# Side-chain replacements in a nanobody against a BON domain-containing protein

The target was a BON domain-containing protein from the Terrabacteria group.

Target sequence: MPLEDKQTRRLVEREVAKHPIDSSLMTVAVINGVAYLGGRAGPLRGALGRGVDVKRELGLIAEAVSQLRGIQDVVNDVQLGL

Starting nanobody, numbered sequentially along the chain: QVQLVESGGGLVQAGGSLRLSCAASGFISSALPLAWYRQAPGKEREWVAAITVSDGRTKYADSVKGRFTISRDNAKNTVYLQMNSLKPEDTAVYYCYVFGYEEYWGQGTQVTVSA

Modelled complex:
Amino acid sequence: MPLEDKQTRRLVEREVAKHPIDSSLMTVAVINGVAYLGGRAGPLRGALGRGVDVKRELGLIAEAVSQLRGIQDVVNDVQLGL
Amino acid sequence: QVQLVESGGGLVQAGGSLRLSCAASGFISSALPLAWYRQAPGKEREWVAAITVSDGRTKYADSVKGRFTISRDNAKNTVYLQMNSLKPEDTAVYYCYVFGYEEYWGQGTQVTVSA
């Protein structure tokens, strides 16, 4: 039900924020233990974004999210570009 | 502001079929999943099915797998729930749900399955 999914969503959001991409337009939903990653992501501005492959980072995010407590699957529906 | 309007509920005999619709209007991120929940009298809402907006990947609760199909029409911004082989246990108010920045729920549509 939504309460447990809300708690798990916060863990997913925290994990996404650790990665070196612009995730300000990303969305996260958790439904029955499945994390849905959506919205848009792009490179960070300036030196922080140099050399960063956003598509590869999204794959790393999905893998990290899959390891979180309460997550049984991850659906990556994030579009590239802000 | 998002508005969700469910329709297609009704009274049907066990073994019958219904098709629910959820028409969405207003601002909706194309990345947010759309879902159906249901709530039987005296029970908490339970998840039924979900579909991604961008590429249509689907997931179902075990209690409805093989009987219910969620689908969408991108041009109409509408999500459907085809319910086959209905059982009295499927009797509930069915809600359309969008999860994202804010939680958006529809008003619900009653499905009643008689023995």
């Amino acid at each position: 039900m939504p309460l447990e999914d809300k708690q798990t969503r916060r863990l997913v959001e925290r994990e996404v924020a650790k990665h070196p991409i612009d995730s300000s337009l990303m969305t996260v939903a958790v439904i029955n233990g499945v994390a849905y990653l959506g919205g848009r992501a792009g490179p960070l501005r300036g030196a922080l974004g140099r050399g960063v492959d956003v598509k590869r980072e999204l794959g790393l995010i999905a893998e990290a999210v899959s390891q979180l407590r309460g997550i049984q699957d991850v659906v990556n529906d994030v579009q590239l570009g802000l | 502001q998002v508005q969700l309007v469910e329709s297609g509920g009704g009274l049907v005999q066990a073994g019958g079929s219904l098709r629910l619709s959820c028409a969405a209007s207003g601002f909706i991120s194309s990345a947010l999943p759309l879902a159906w929940y249901r709530q039987a009298p005296g029970k908490e809402r339970e998840w039924v099915a979900a579909i991604t907006v961008s590429d249509g990947r689907t997931k179902y609760a075990d209690s409805v797998k093989g009987r219910f199909t969620i689908s969408r029409d991108n041009a109409k911004n509408t999500v459907y729930l085809q319910m086959n082989s209905l059982k009295p246990e499927d009797t509930a108010v069915y809600y359309c749900y969008v999860f994202g920045y804010e939680e958006y729920w529809g008003q619900g549509t009653q499905v009643t399955v008689s023995a």

All structures of the complex were computed models, and the binding outcomes were predicted from them rather than measured.

## CDR3 and the base of CDR2

The first mutant, Gly100Ala in the nanobody's CDR3, had higher predicted affinity than the starting design and became the reference, the best design so far. The starting nanobody could not be placed reliably on the target, whereas this one could. Ala100 made no consistent target contact, so the benefit may have been indirect: alanine restricts a backbone that glycine leaves flexible.

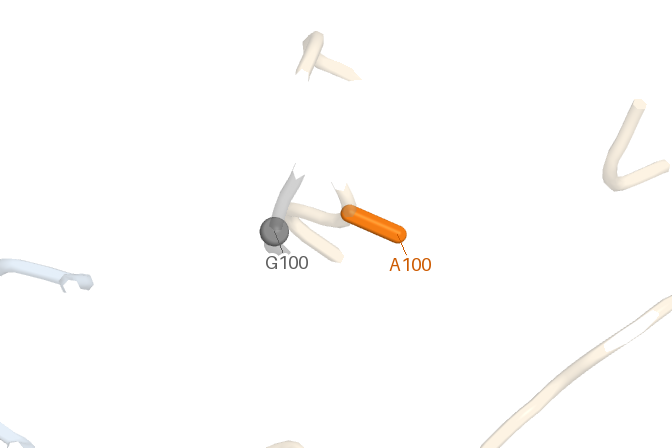
Gly100Ala, with the old side chain gray and the new one orange; target residues, blue in other close-ups, are too distant to be drawn. Dashes in these pictures mark polar contacts in a single prediction; the text goes by what most predictions agree on, which may be fewer bonds.

The replacement Glu103Trp, also in CDR3, gave much lower predicted affinity. Glu103 had rested against target Met1 and formed a salt bridge with Lys6 in a target helix. With a bulky, uncharged indole in its place, the nanobody had no dependable binding orientation.

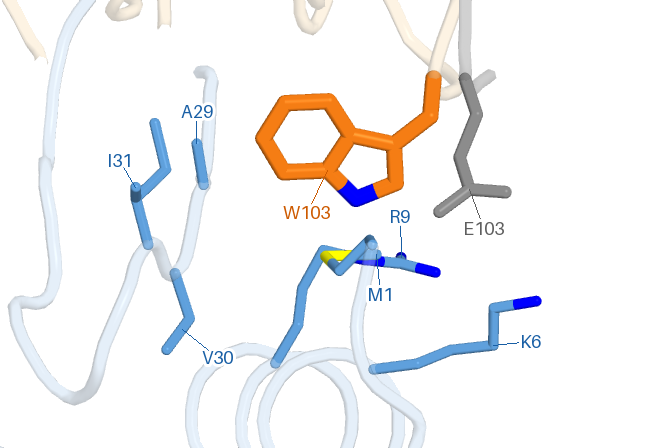
Glu103Trp laid onto the reference pose, with target residues including Met1, Lys6 and Arg9.

For Ala50Lys, at the base of CDR2, predicted affinity was far lower than for the reference. Ala50 had only grazed target Ile31 and Tyr36, and the mutant's placement was uncertain. A long, charged side chain probably fitted poorly beside these largely nonpolar strand residues.

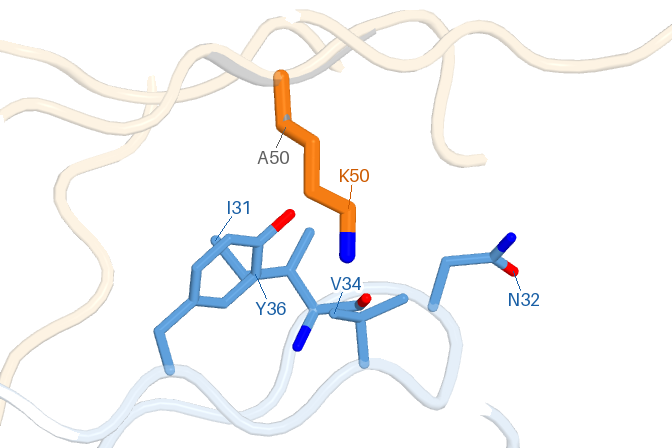
Ala50Lys laid onto the reference pose, with target Ile31, Asn32, Val34 and Tyr36.

Back in CDR3, Glu103Val lowered predicted affinity. Valine could not reproduce glutamate's salt bridge to target Lys6, and its branching can constrain the backbone. No reliable complex emerged, however, so the cause remained unclear. The reference kept Glu103.

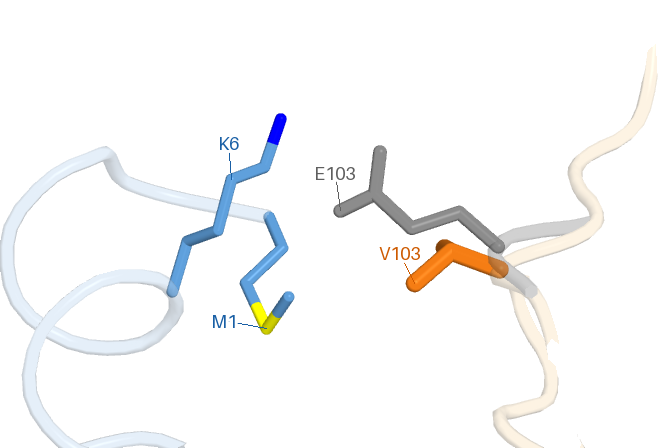
Glu103Val laid onto the reference pose, with target Met1 and Lys6.

## The loops and the target's strands

With Asp55Ser in CDR2, predicted affinity was much higher, and this mutant became the reference. Asp55 had lacked a stable partner, whereas Ser55 hydrogen-bonded to Asp77 in a target loop. Removing a negative charge near that carboxylate plausibly relieved repulsion. Binder Arg57 also gained a salt bridge to Asp77, and binder Ala31 and Glu103 packed against target Gly38 and Lys6, respectively, while binder Tyr97 left target Ile31.

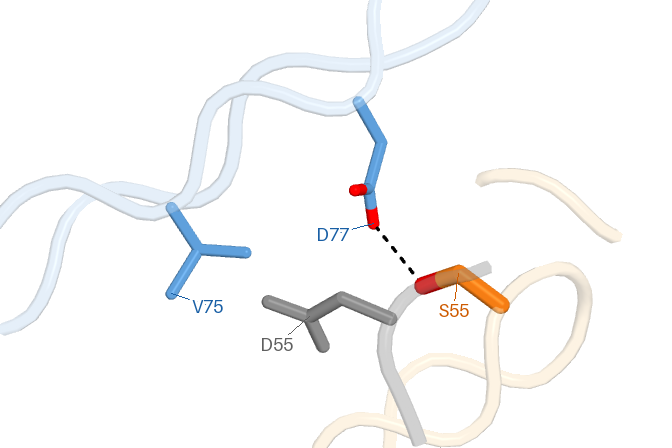
Asp55Ser, with target Val75 and Asp77.

Tyr97His, at the start of CDR3, made predicted affinity far lower. Tyr97 had no persistent target contact in this reference, and histidine merely brushed target Met1. Elsewhere, binder Ala35 lost target Ile31, and binder Arg57 lost its bridge to Asp77. The larger ring may have supported the surrounding binding surface, since its direct contacts did not explain the drop.

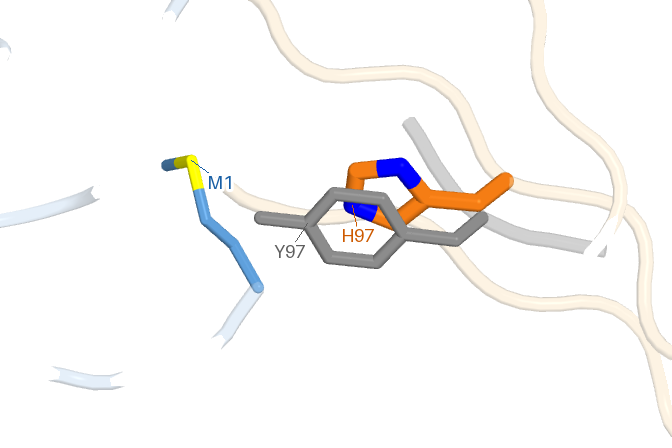
Tyr97His, with target Met1.

The CDR2 mutant Arg57Lys had lower predicted affinity. Arginine had lain against target Val75 and paired with Asp77, but lysine only skimmed Val75 and Asn76. Binder Tyr37 gained packing on target Ile31, and Ser55 a backbone hydrogen bond to Asp77, without making up the difference. Positive charge alone seemed insufficient, suggesting that arginine's reach and broad guanidinium group mattered.

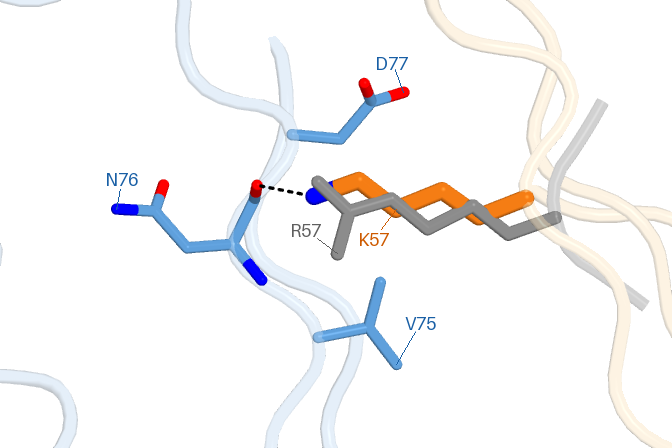
Arg57Lys, with target Val75, Asn76 and Asp77.

In CDR1, Pro33Val gave higher predicted affinity and was carried into the reference. Proline had touched target Ala29, Ile31 and Tyr36, and valine kept the latter two. Neighboring Leu32 gained packing on target Val28 and Tyr36, and binder Ser54 on Asp77. In exchange, binder Ala31 and Ala35 lost their contacts with target Gly38 and Ile31, and the Arg57 bridge to Asp77 broke. Removing proline's ring may have let the loop settle better against the strands while staying hydrophobic.

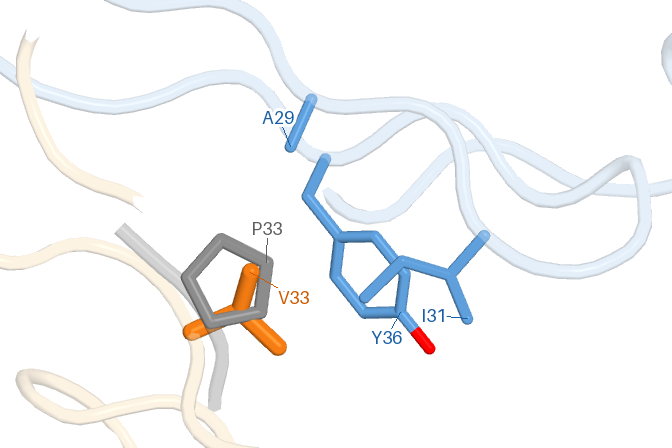
Pro33Val, with target Ala29, Ile31 and Tyr36.

## The tip of CDR2

Ser55Tyr lowered predicted affinity relative to the new reference. In place of serine's hydrogen bond to target Asp77, tyrosine made a backbone hydrogen bond to it and lay against Asp77 and Gln79. Binder Ser54 lost its packing on Asp77, although Leu32 reached target Ala29. A small polar group apparently suited this spot better than a large ring.

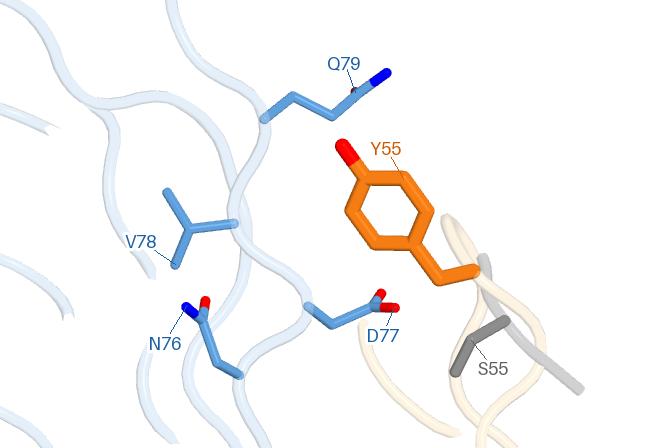
Ser55Tyr, with target Asn76, Asp77, Val78 and Gln79.

Next door, Ser54Arg left predicted affinity about the same. Serine had simply packed against target Asp77, while arginine added a salt bridge to it, a hydrogen bond to its backbone and packing on Gln79. The cost of ordering and desolvating a long, charged side chain may have cancelled these gains. Ser54 was retained.

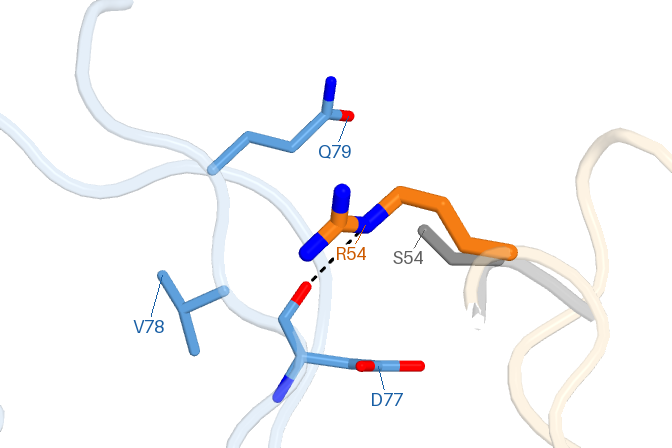
Ser54Arg, with target Asp77, Val78 and Gln79.

## Around target Met1 and Tyr36

With Glu103Asp in CDR3, predicted affinity was essentially unchanged, and the reference stood. Both acids packed against target Met1 and hydrogen-bonded to its backbone, so the shorter side chain appeared to do the same job. Binder Leu32 also gained a contact with target Ala29.

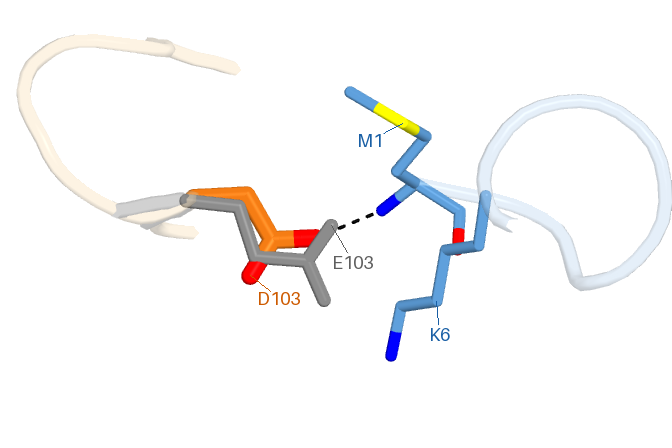
Glu103Asp, with target Met1 and Lys6.

The CDR1 replacement Leu32Val resulted in lower predicted affinity. Leucine had covered target Thr27, Val28 and Tyr36, and valine exchanged Val28 for Gly38. CDR2 contacts with target Asp77 shifted too: Thr52 gained packing, Ser54 lost it, and Ser54 and Ser55 gained backbone hydrogen bonds. Leucine's longer reach probably fitted this strand surface better.

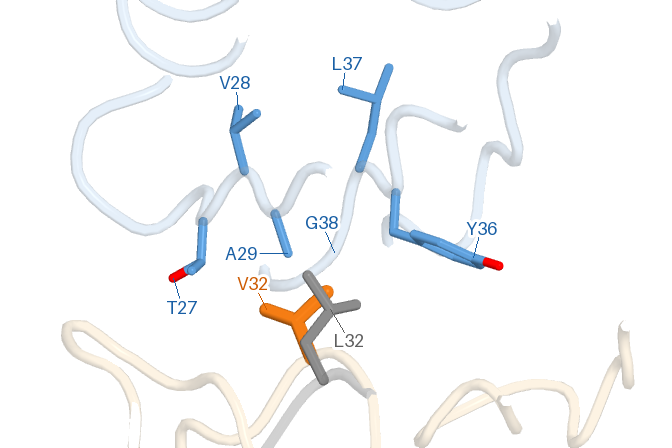
Leu32Val, with target residues including Thr27, Val28, Tyr36 and Gly38.

For Thr52Val in CDR2, predicted affinity was much lower. Threonine had packed against target Tyr36 and hydrogen-bonded to Asp77. Valine, similar in shape but lacking the hydroxyl, kept Tyr36 and added Val75 but lost that bond. Binder Ser55 also lost its bond to Asp77, Ser54 traded packing there for a hydrogen bond, and Leu32 moved from target Val28 to Gly38. The hydroxyl therefore seemed to anchor the polar network around Asp77.

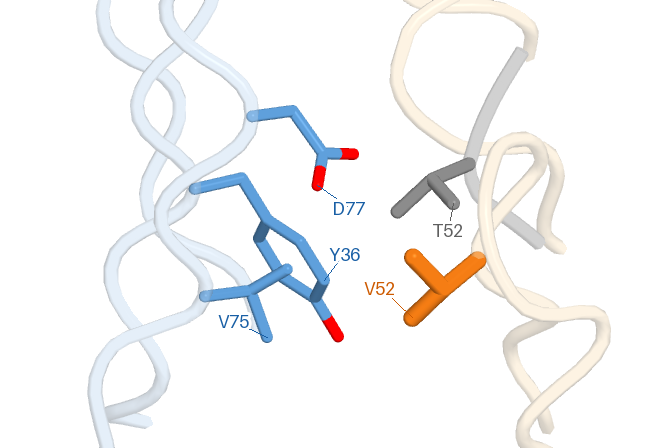
Thr52Val, with target Tyr36, Val75 and Asp77.

Glu103Pro, in CDR3, made little difference to predicted affinity and was not kept. Proline stayed against target Met1 without glutamate's hydrogen bond to the backbone. Binder Phe99 lost Met1 and Ser54 lost Asp77, while Leu32 gained target Ala29. In this reference, position 103 apparently needed neither the charge nor the hydrogen bond.

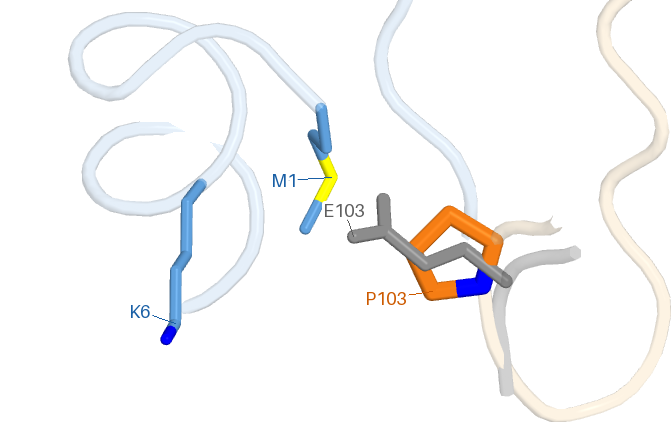
Glu103Pro, with target Met1 and Lys6.

The CDR3 mutant Phe99Gln roughly matched the reference in predicted affinity. Phenylalanine had contacted target Met1, Arg9, Val28 and Ala29, whereas glutamine kept Ala29 and hydrogen-bonded to Arg9. Binder Trp105 took up packing on Met1 as Glu103 lost its contacts there. The new interactions may have offset the lost ones, and Phe99 remained in the reference.

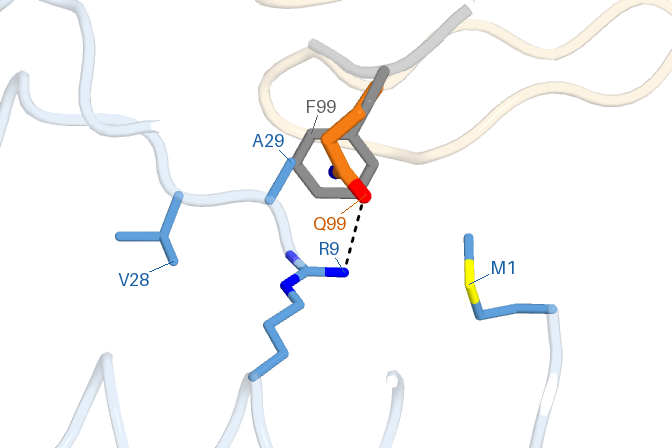
Phe99Gln, with target Met1, Arg9, Val28 and Ala29.

With Glu103Tyr, predicted affinity was lower. Tyrosine touched target Met1 but did not hydrogen-bond to its backbone. As with proline, binder Phe99 lost Met1, Ser54 lost Asp77 and Leu32 gained Ala29, so the contacts did not explain why the two mutants differed. Together with the tryptophan result, this suggested that large aromatic rings fitted poorly here.

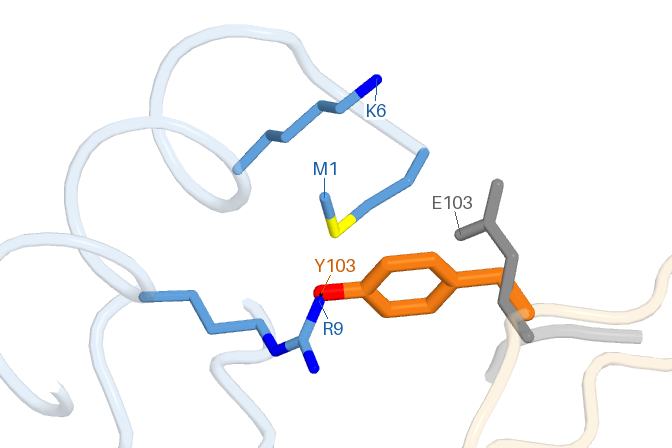
Glu103Tyr, with target Met1, Lys6 and Arg9.

## The whole interface

The best design combined Gly100Ala, Asp55Ser and Pro33Val. Its predicted affinity was far higher than that of the starting nanobody, and its interface was modeled with confidence.

Final sequence: QVQLVESGGGLVQAGGSLRLSCAASGFISSALVLAWYRQAPGKEREWVAAITVSSGRTKYADSVKGRFTISRDNAKNTVYLQMNSLKPEDTAVYYCYVFAYEEYWGQGTQVTVSA

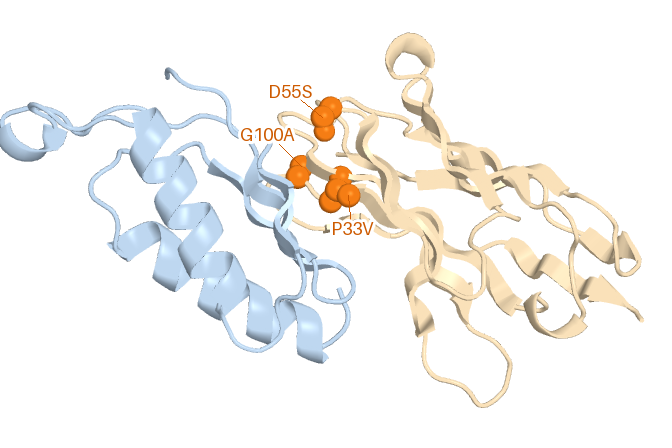
The final complex, with the target pale blue, the binder pale orange and the side chains changed by Pro33Val, Asp55Ser and Gly100Ala as orange spheres.

The predictions favored a hydrophobic surface against the target's strands. Binder Leu32 and Val33 together covered target Thr27, Val28, Ile31 and Tyr36, joined by the binder's aromatic Trp47 and Tyr97 on Ile31 and Tyr101 on Thr27. Beside this patch, they favored small hydroxyl side chains, Thr52 and Ser55, hydrogen-bonded to target Asp77. Binder Arg57 and Lys59 paired with target Asp73 while lying against Val75 and Val34, respectively.

In the binder's CDR3, alanine was preferred to glycine at 100. Other positions were more permissive: 99 accepted glutamine, 103 accepted aspartate or proline, and 54 in CDR2 accepted arginine. The predictions argued against shortening Leu32, restoring proline at 33, placing lysine at 50 or 57, removing the hydroxyl at 52, using aspartate or tyrosine at 55, putting histidine at 97, and introducing valine or a large aromatic ring at 103.